The target was the glucose-specific phosphotransferase enzyme IIA component from Bacillota.

Target sequence: MLFSIFGRNKLGDPVVKIVAPMSGRVVDLAEVPDKVFSAKMVGDGVAIEPSEGLVVSPFDGLVKQVFPTGHALVMESKEGLSLLIHIGIETVNLKGEGFKVLVSEGQAVKVGTPLVEFEMELIKDKGFPLVSPFVIPEMDLVDKIKSSGLKEVKKGQDVLIEVFLKRKDEHK

Starting nanobody, numbered sequentially along the chain: QLQLVESGGGLVQAGGSLRLSCTASGSAGTMGWFRQGPGKEREFVAVILEDLGQSYYVDSVKGRFTISRDNAKNTLYLQMNSLKSEDTAVYYCAAVTPSDRNILYWGKGTRVTVSS

Folding the sequences together gives this model.
């Protein structure tokens, strides 16, 4: 039967692998030119400077929320971990221009499922940075985050970070 | 040059409540609260996001603190309930402007002391 024990470590603690949602260069969250993200006000994580205009699902799970402008969405893994994917910086101000959402809220997805197409040149021409944060708002569930150490990643293929979840007794 | 002015701090017994306010002098984007306890580094407490419309909290205050904002009054609030001695700190309002999110503005802080 369906009894999912994904990504457990040696002691049985759950681990969520976040596969790169974009292809590009890995950027430390502290270097993102937006203090809301770089000061970790929305949680910890990492960013990518994209080389391609496509966001894919970082894990098997579901589409928890799609923002009306399509510049951001929240994914939820099978373990219950949410990931906020924010495409570029200040890109809500494009009011949906340059974003094409390929999924709906509540939709089940697999790692690599296309989520959003975005027009990199249009975004750059409008003066917005393309560096895109990927952050975990529910840090209370998280024991630690481990970077893969890759400087460049390919969407749907390379692991970007591993998130080690707290054991149930610690979570309480 | 955005200015942020906090008020509402004070002395309160454990289990009690306080409401902090922060008034911004001009247009503020995302706003939030940080705190610094005795001998500790400044830590994030809560944020209310301008562009996502959601609020996020540090784990230790979830269920006890509520962040809210009145855009007509340009004022951010923090309702603090079920206060604990560990909540003793100087509380700082922080904000970015909508036009430049790479500059974080800080208030001067308001002191909250929780006595047992």
């Amino acid at each position: 039967m369906l009894f999912s024990i994904f990504g457990r470590n040696k002691l049985g603690d759950p681990v969520v692998k976040i596969v790169a949602p974009m292809s590009g260069r890995v950027v430390d969250l502290a270097e993102v030119p937006d203090k809301v993200f770089s000061a970790k006000m929305v949680g910890d994580g990492v960013a990518i400077e994209p080389s391609e205009g496509l966001v894919v699902s970082p894990f098997d799970g579901l589409v928890k929320q799609v923002f009306p402008t399509g510049h951001a969405l929240v994914m939820e893994s099978k373990e219950g971990l949410s990931l906020l994917i924010h495409i570029g910086i200040e890109t809500v101000n494009l009011k949906g221009e340059g974003f094409k959402v390929l999924v709906s809220e509540g939709q089940a997805v697999k790692v690599g499922t296309p989520l959003v197409e975005f027009e990199m040149e249009l975004i750059k021409d409008k003066g917005f940075p393309l560096v895109s944060p990927f952050v975990i708002p529910e840090m209370d569930l998280v024991d630690k985050i481990k970077s893969s150490g890759l400087k460049e990643v390919k969407k749907g293929q390379d692991v970007l970070i591993e998130v080690f979840l707290k054991r149930k007794d610690e979570h309480k | 040059q955005l200015q942020l002015v906090e008020s509402g701090g004070g002395l309160v017994q454990a289990g009690g409540s306080l409401r902090l306010s922060c008034t911004a002098s001009g247009s503020a984007g995302t706003m939030g609260w940080f705190r610094q306890g005795p001998g500790k580094e400044r830590e994030f407490v809560a944020v209310i996001l301008e562009d996502l419309g959601q609020s996020y909290y540090v784990d230790s205050v979830k269920g006890r603190f509520t962040i809210s904002r009145d855009n007509a009054k340009n004022t951010l609030y923090l309702q603090m309930n079920s206060l604990k001695s560990e909540d003793t700190a100087v509380y700082y309002c922080a904000a970015v402007t909508p036009s430049d999110r790479n500059i974080l503005y800080w208030g001067k802080g308001t002191r909250v002391t929780v006595s047992s």

Every structure and every change in binding here came from prediction, with nothing measured.

## Round 1: L52K

Benchmarked against the parent sequence, here the starting nanobody, L52K ranked far lower for predicted binding. The binder's Leu52, in CDR2, had rested against target Phe67 and Leu84. With lysine, the complex could not be placed reliably, perhaps because a charge was unwelcome on that hydrophobic patch.

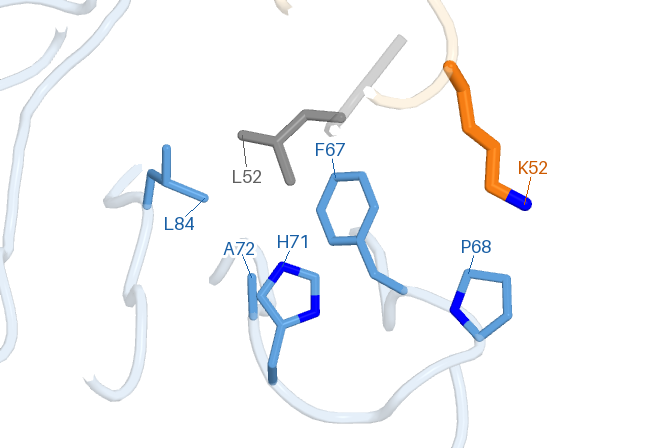
L52K laid onto the earlier pose, with the old side chain gray, the new one orange, and target Phe67, Pro68, His71, Ala72 and Leu84 blue. In every panel, a dashed line is a polar contact in that particular model; the text counts only contacts that most of the models share.

## Round 2: L52H

The L52H variant, set against the parent sequence, was predicted to be a much weaker binder. Again, no dependable pose emerged. Histidine need not be charged, but it is polar and rigid, so both results suggested that target Phe67 and Leu84 preferred a nonpolar partner. Leucine stayed.

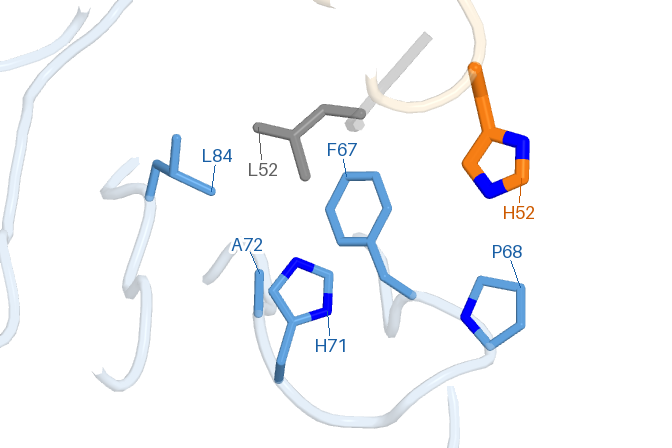
L52H laid onto the earlier pose, near target Phe67 and Leu84.

## Round 3: T30S

With T30S, predicted binding went up sharply. In CDR1, the binder's Thr30 had leaned on target Val36, whereas serine, a methyl group smaller, only grazed it. Elsewhere, binder Leu52 reached target His86 and binder Leu104 reached target Met41, while binder Arg101 let go of Val36. Removing bulk may have let the other loops settle. The mutation was carried forward.

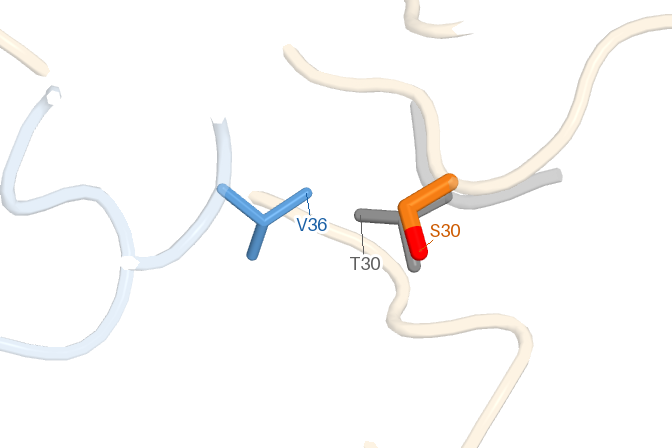
T30S beside target Val36.

## Round 4: Q54R

Compared with the parent sequence, now carrying Ser30, Q54R ranked far lower for modelled binding. The binder's Gln54, in CDR2, had hydrogen-bonded to target Gln65 and lain against target Phe67. Arginine kept both interactions and even added packing against Gln65, so the contacts did not explain the drop. Glutamine remained.

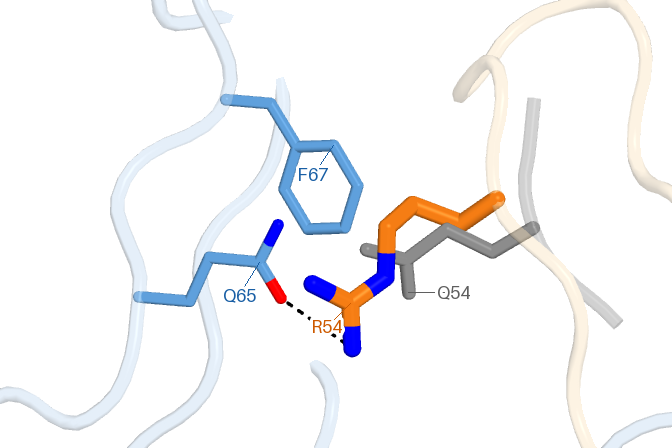
Q54R with target Gln65 and Phe67.

## Round 5: R101S

The R101S variant, set against the parent sequence, was a stronger binder in the prediction. In CDR3, the binder's Arg101 had formed a salt bridge with target Asp34, packed against Asp34 and Glu90, and shared a backbone hydrogen bond with target Lys35.

Serine gave up the salt bridge but kept the rest, and it hydrogen-bonded to both acids, with a further backbone-mediated bond to Glu90. Binder Asn102 also gained a hydrogen bond to the Asp34 backbone, although binder Val96 lost touch with target Val36. A small hydroxyl apparently suited these acidic loops better than a long, positive side chain. Ser101 joined the parent sequence.

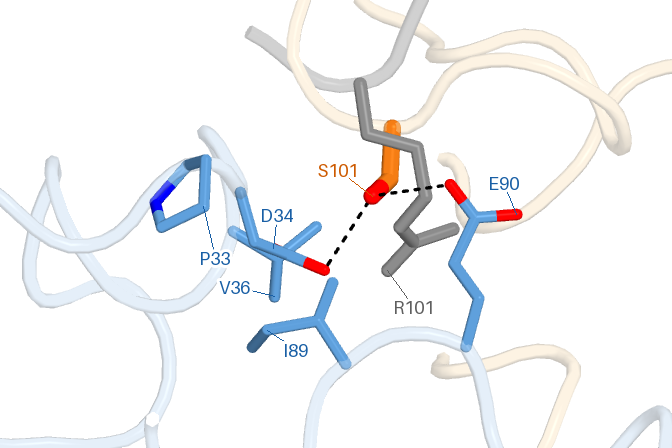
R101S among target Pro33, Asp34, Val36, Ile89 and Glu90.

## Round 6: D51M

With D51M, computed binding went down steeply. The binder's Asp51, in CDR2, had hydrogen-bonded to His86 on a target strand and touched target Val92. The methionine variant yielded no trustworthy pose, plausibly because a long, nonpolar side chain could not replace that bond. Aspartate stayed.

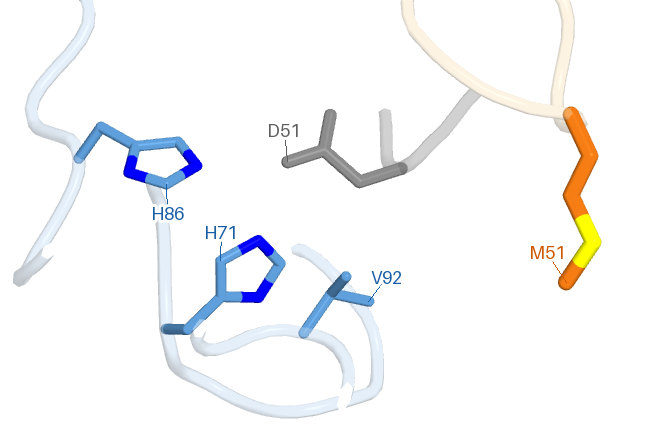
D51M laid onto the earlier pose, near target His71, His86 and Val92.

## Round 7: S101N

Benchmarked against the parent sequence, S101N ranked lower for predicted binding. Asparagine preserved the binder's packing here and its hydrogen bonds to target Asp34 and Lys35, but lost those to target Glu90. Arginine had lacked them too, suggesting that serine's advantage lay in bonding to both acids at once. Serine was retained.

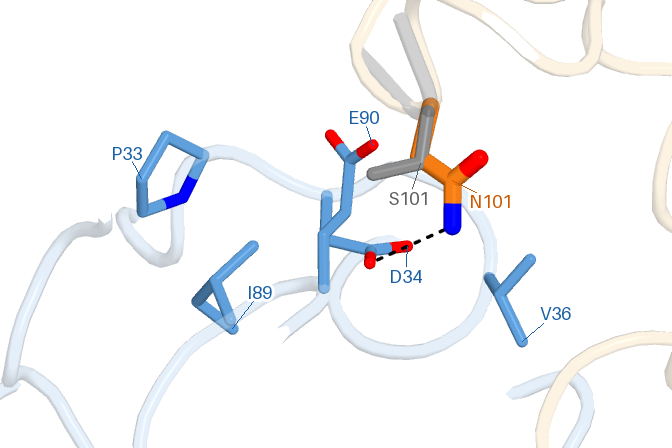
S101N with target Asp34, Glu90 and their neighbours.

## Round 8: D100N

The D100N variant was predicted to bind about as well as the parent sequence. The binder's Asp100, in CDR3, had sat near another negative charge, target Glu90, while neutral asparagine only brushed that residue. We might expect removing a repulsion to help, but this one probably cost little. The mutation was not kept.

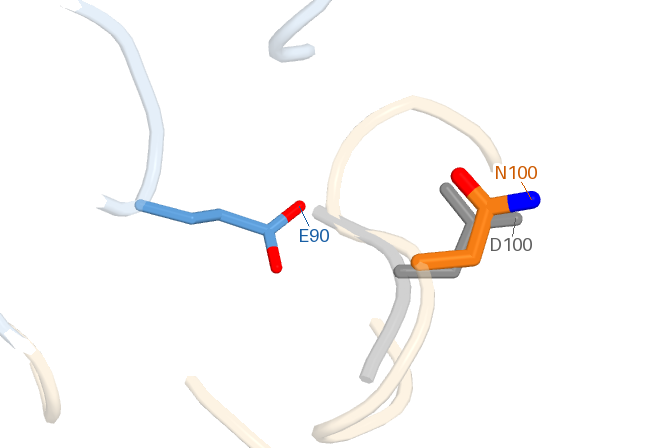
D100N beside target Glu90.

## Round 9: S30G

With S30G, predicted binding stayed roughly where it was. Serine had grazed target Val36, and glycine skimmed both Val36 and Met41, but the pose moved. Binder Glu41 gained a salt bridge to target Lys166, and binder Glu43 came up against the like-charged target Asp140. Meanwhile, binder Phe34 and Phe44 left target Met41, and binder Leu49 left target Val42. These changes may have cancelled out, and Ser30 stayed.

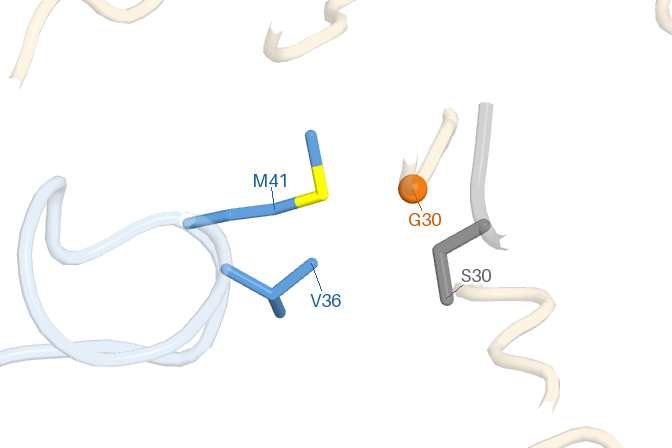
S30G with target Val36 and Met41.

## Round 10: L49V

Compared with the parent sequence, L49V ranked higher for computed binding. Near the start of CDR2, the binder's Leu49 had rested on Val42 in a target loop. Valine instead met Val36 in a target helix. One hydrophobic contact replaced another, and the shorter, branched side chain may have fitted more comfortably. Val49 was carried forward.

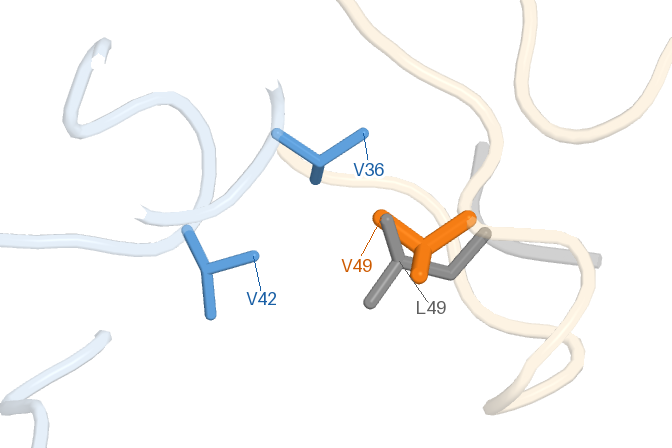
L49V with target Val36 and Val42.

## Round 11: D51G

The D51G variant, set against the updated parent sequence, was a far weaker binder in the model. By now, binder Asp51 hydrogen-bonded to both His71 and His86 of the target and packed against His86 and Val92. Glycine offered no side chain for those jobs and gave no reliable pose, so methionine's bulk alone seemed unlikely to explain this position's sensitivity.

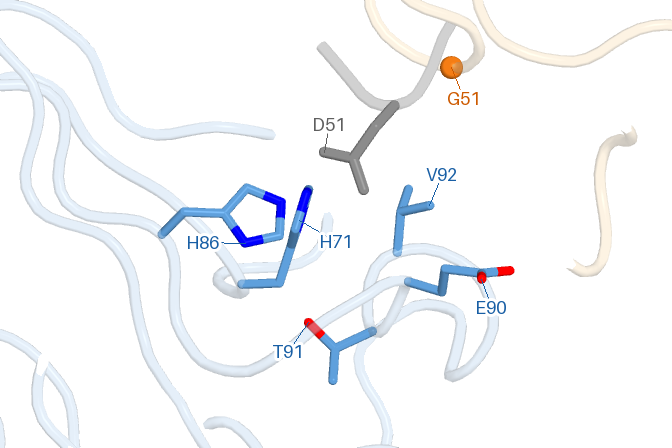
D51G laid onto the earlier pose, near target His71, His86 and Val92.

## Round 12: S99M

With S99M, expected binding held about steady. The binder's Ser99, in CDR3, had made only glancing contact with target Glu90, and methionine did no more. The larger side chain apparently found nothing useful to rest on, and the parent sequence stood.

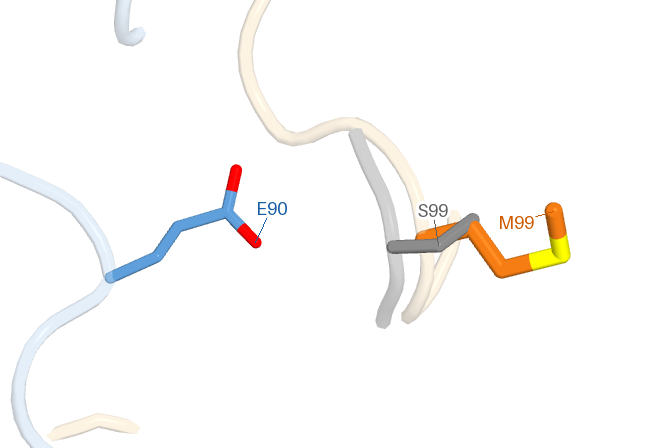
S99M beside target Glu90.

## Round 13: D51H

Benchmarked against the parent sequence, D51H ranked far lower for predicted binding. The binder shifted, and its new histidine scarcely reached target Val92, with no hydrogen bonds to target His71 or His86. Histidine can form such bonds, but its ring probably could not reproduce the carboxylate's geometry. Aspartate remained.

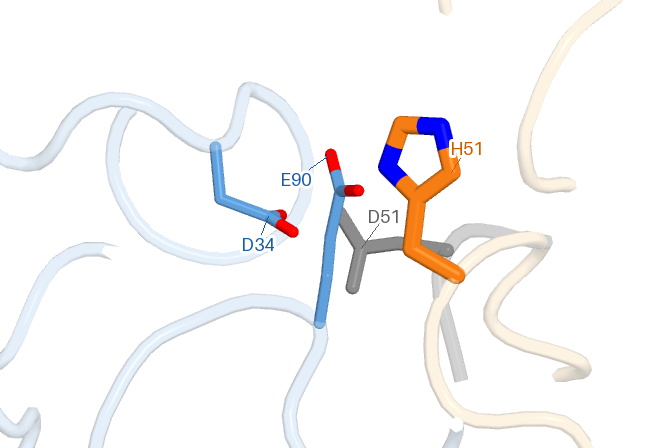
D51H with the old binder laid onto the new pose, showing target Asp34 and Glu90.

## Round 14: S99N

The S99N variant, set against the parent sequence, was modelled as a roughly equivalent binder. Like serine and methionine, asparagine merely skimmed target Glu90. That similarity across such different side chains suggested a position at the fringe of the interface. Serine stayed.

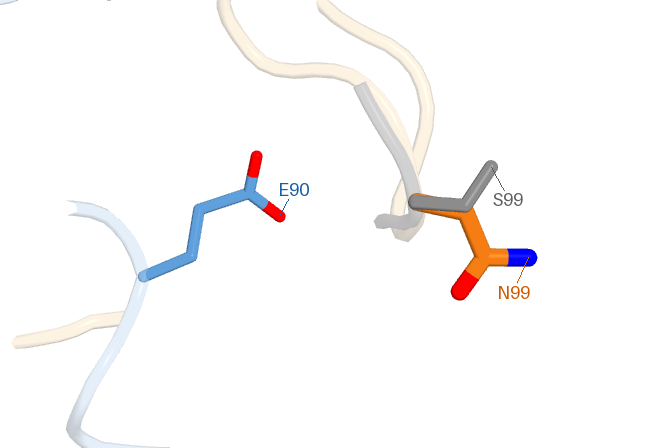
S99N beside target Glu90.

## Round 15: D51T

With D51T, predicted binding went down a long way. Threonine still packed against target Val92 but lost aspartate's bonds to target His71 and His86, and binder Gln54 came away from target Phe67. Similar size was apparently no substitute for the carboxylate, and the mutation was dropped.

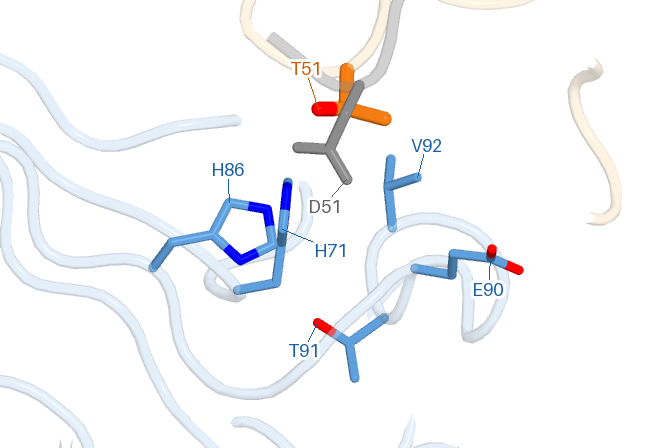
D51T among target His71, His86, Glu90, Thr91 and Val92.

## What the predictions favored

The best design overall carried T30S/L49V/R101S. It ranked far above the start for predicted binding, and its interface was modelled with confidence.

Final sequence: QLQLVESGGGLVQAGGSLRLSCTASGSAGSMGWFRQGPGKEREFVAVIVEDLGQSYYVDSVKGRFTISRDNAKNTLYLQMNSLKSEDTAVYYCAAVTPSDSNILYWGKGTRVTVSS

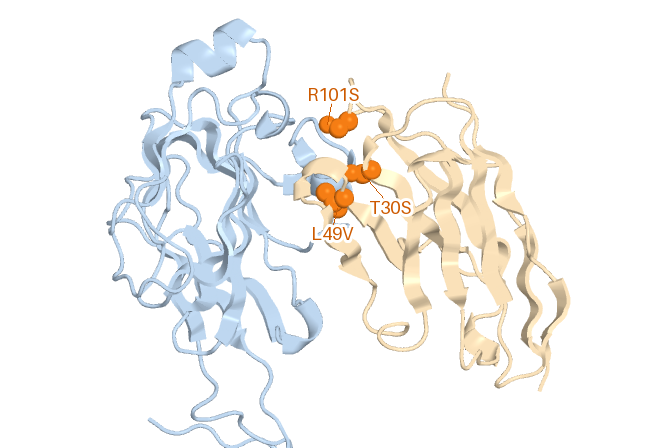
The whole final complex, with the target pale blue, the binder pale orange and the T30S/L49V/R101S side chains as orange spheres.

So what did this target want? In the binder's CDR2, the predictions favored aspartate at 51 for target His71 and His86, hydrophobic leucine at 52 for target Phe67, glutamine at 54 for target Gln65, and compact valine at 49 for target Val36. They also favored a small residue at binder position 30, and serine at 101 to link target Asp34 and Glu90.

Other binder contacts were never varied: Phe34, Phe44, Val47 and Leu104 gathered around target Met41, and the binder's Tyr56 lay against target Val42 and Pro137. Binder positions 99 and 100 tolerated the mutations tried. The predictions argued against replacing the carboxylate at 51, putting lysine or histidine at 52, placing arginine at 54, or enlarging the side chains at 30, 49 and 101.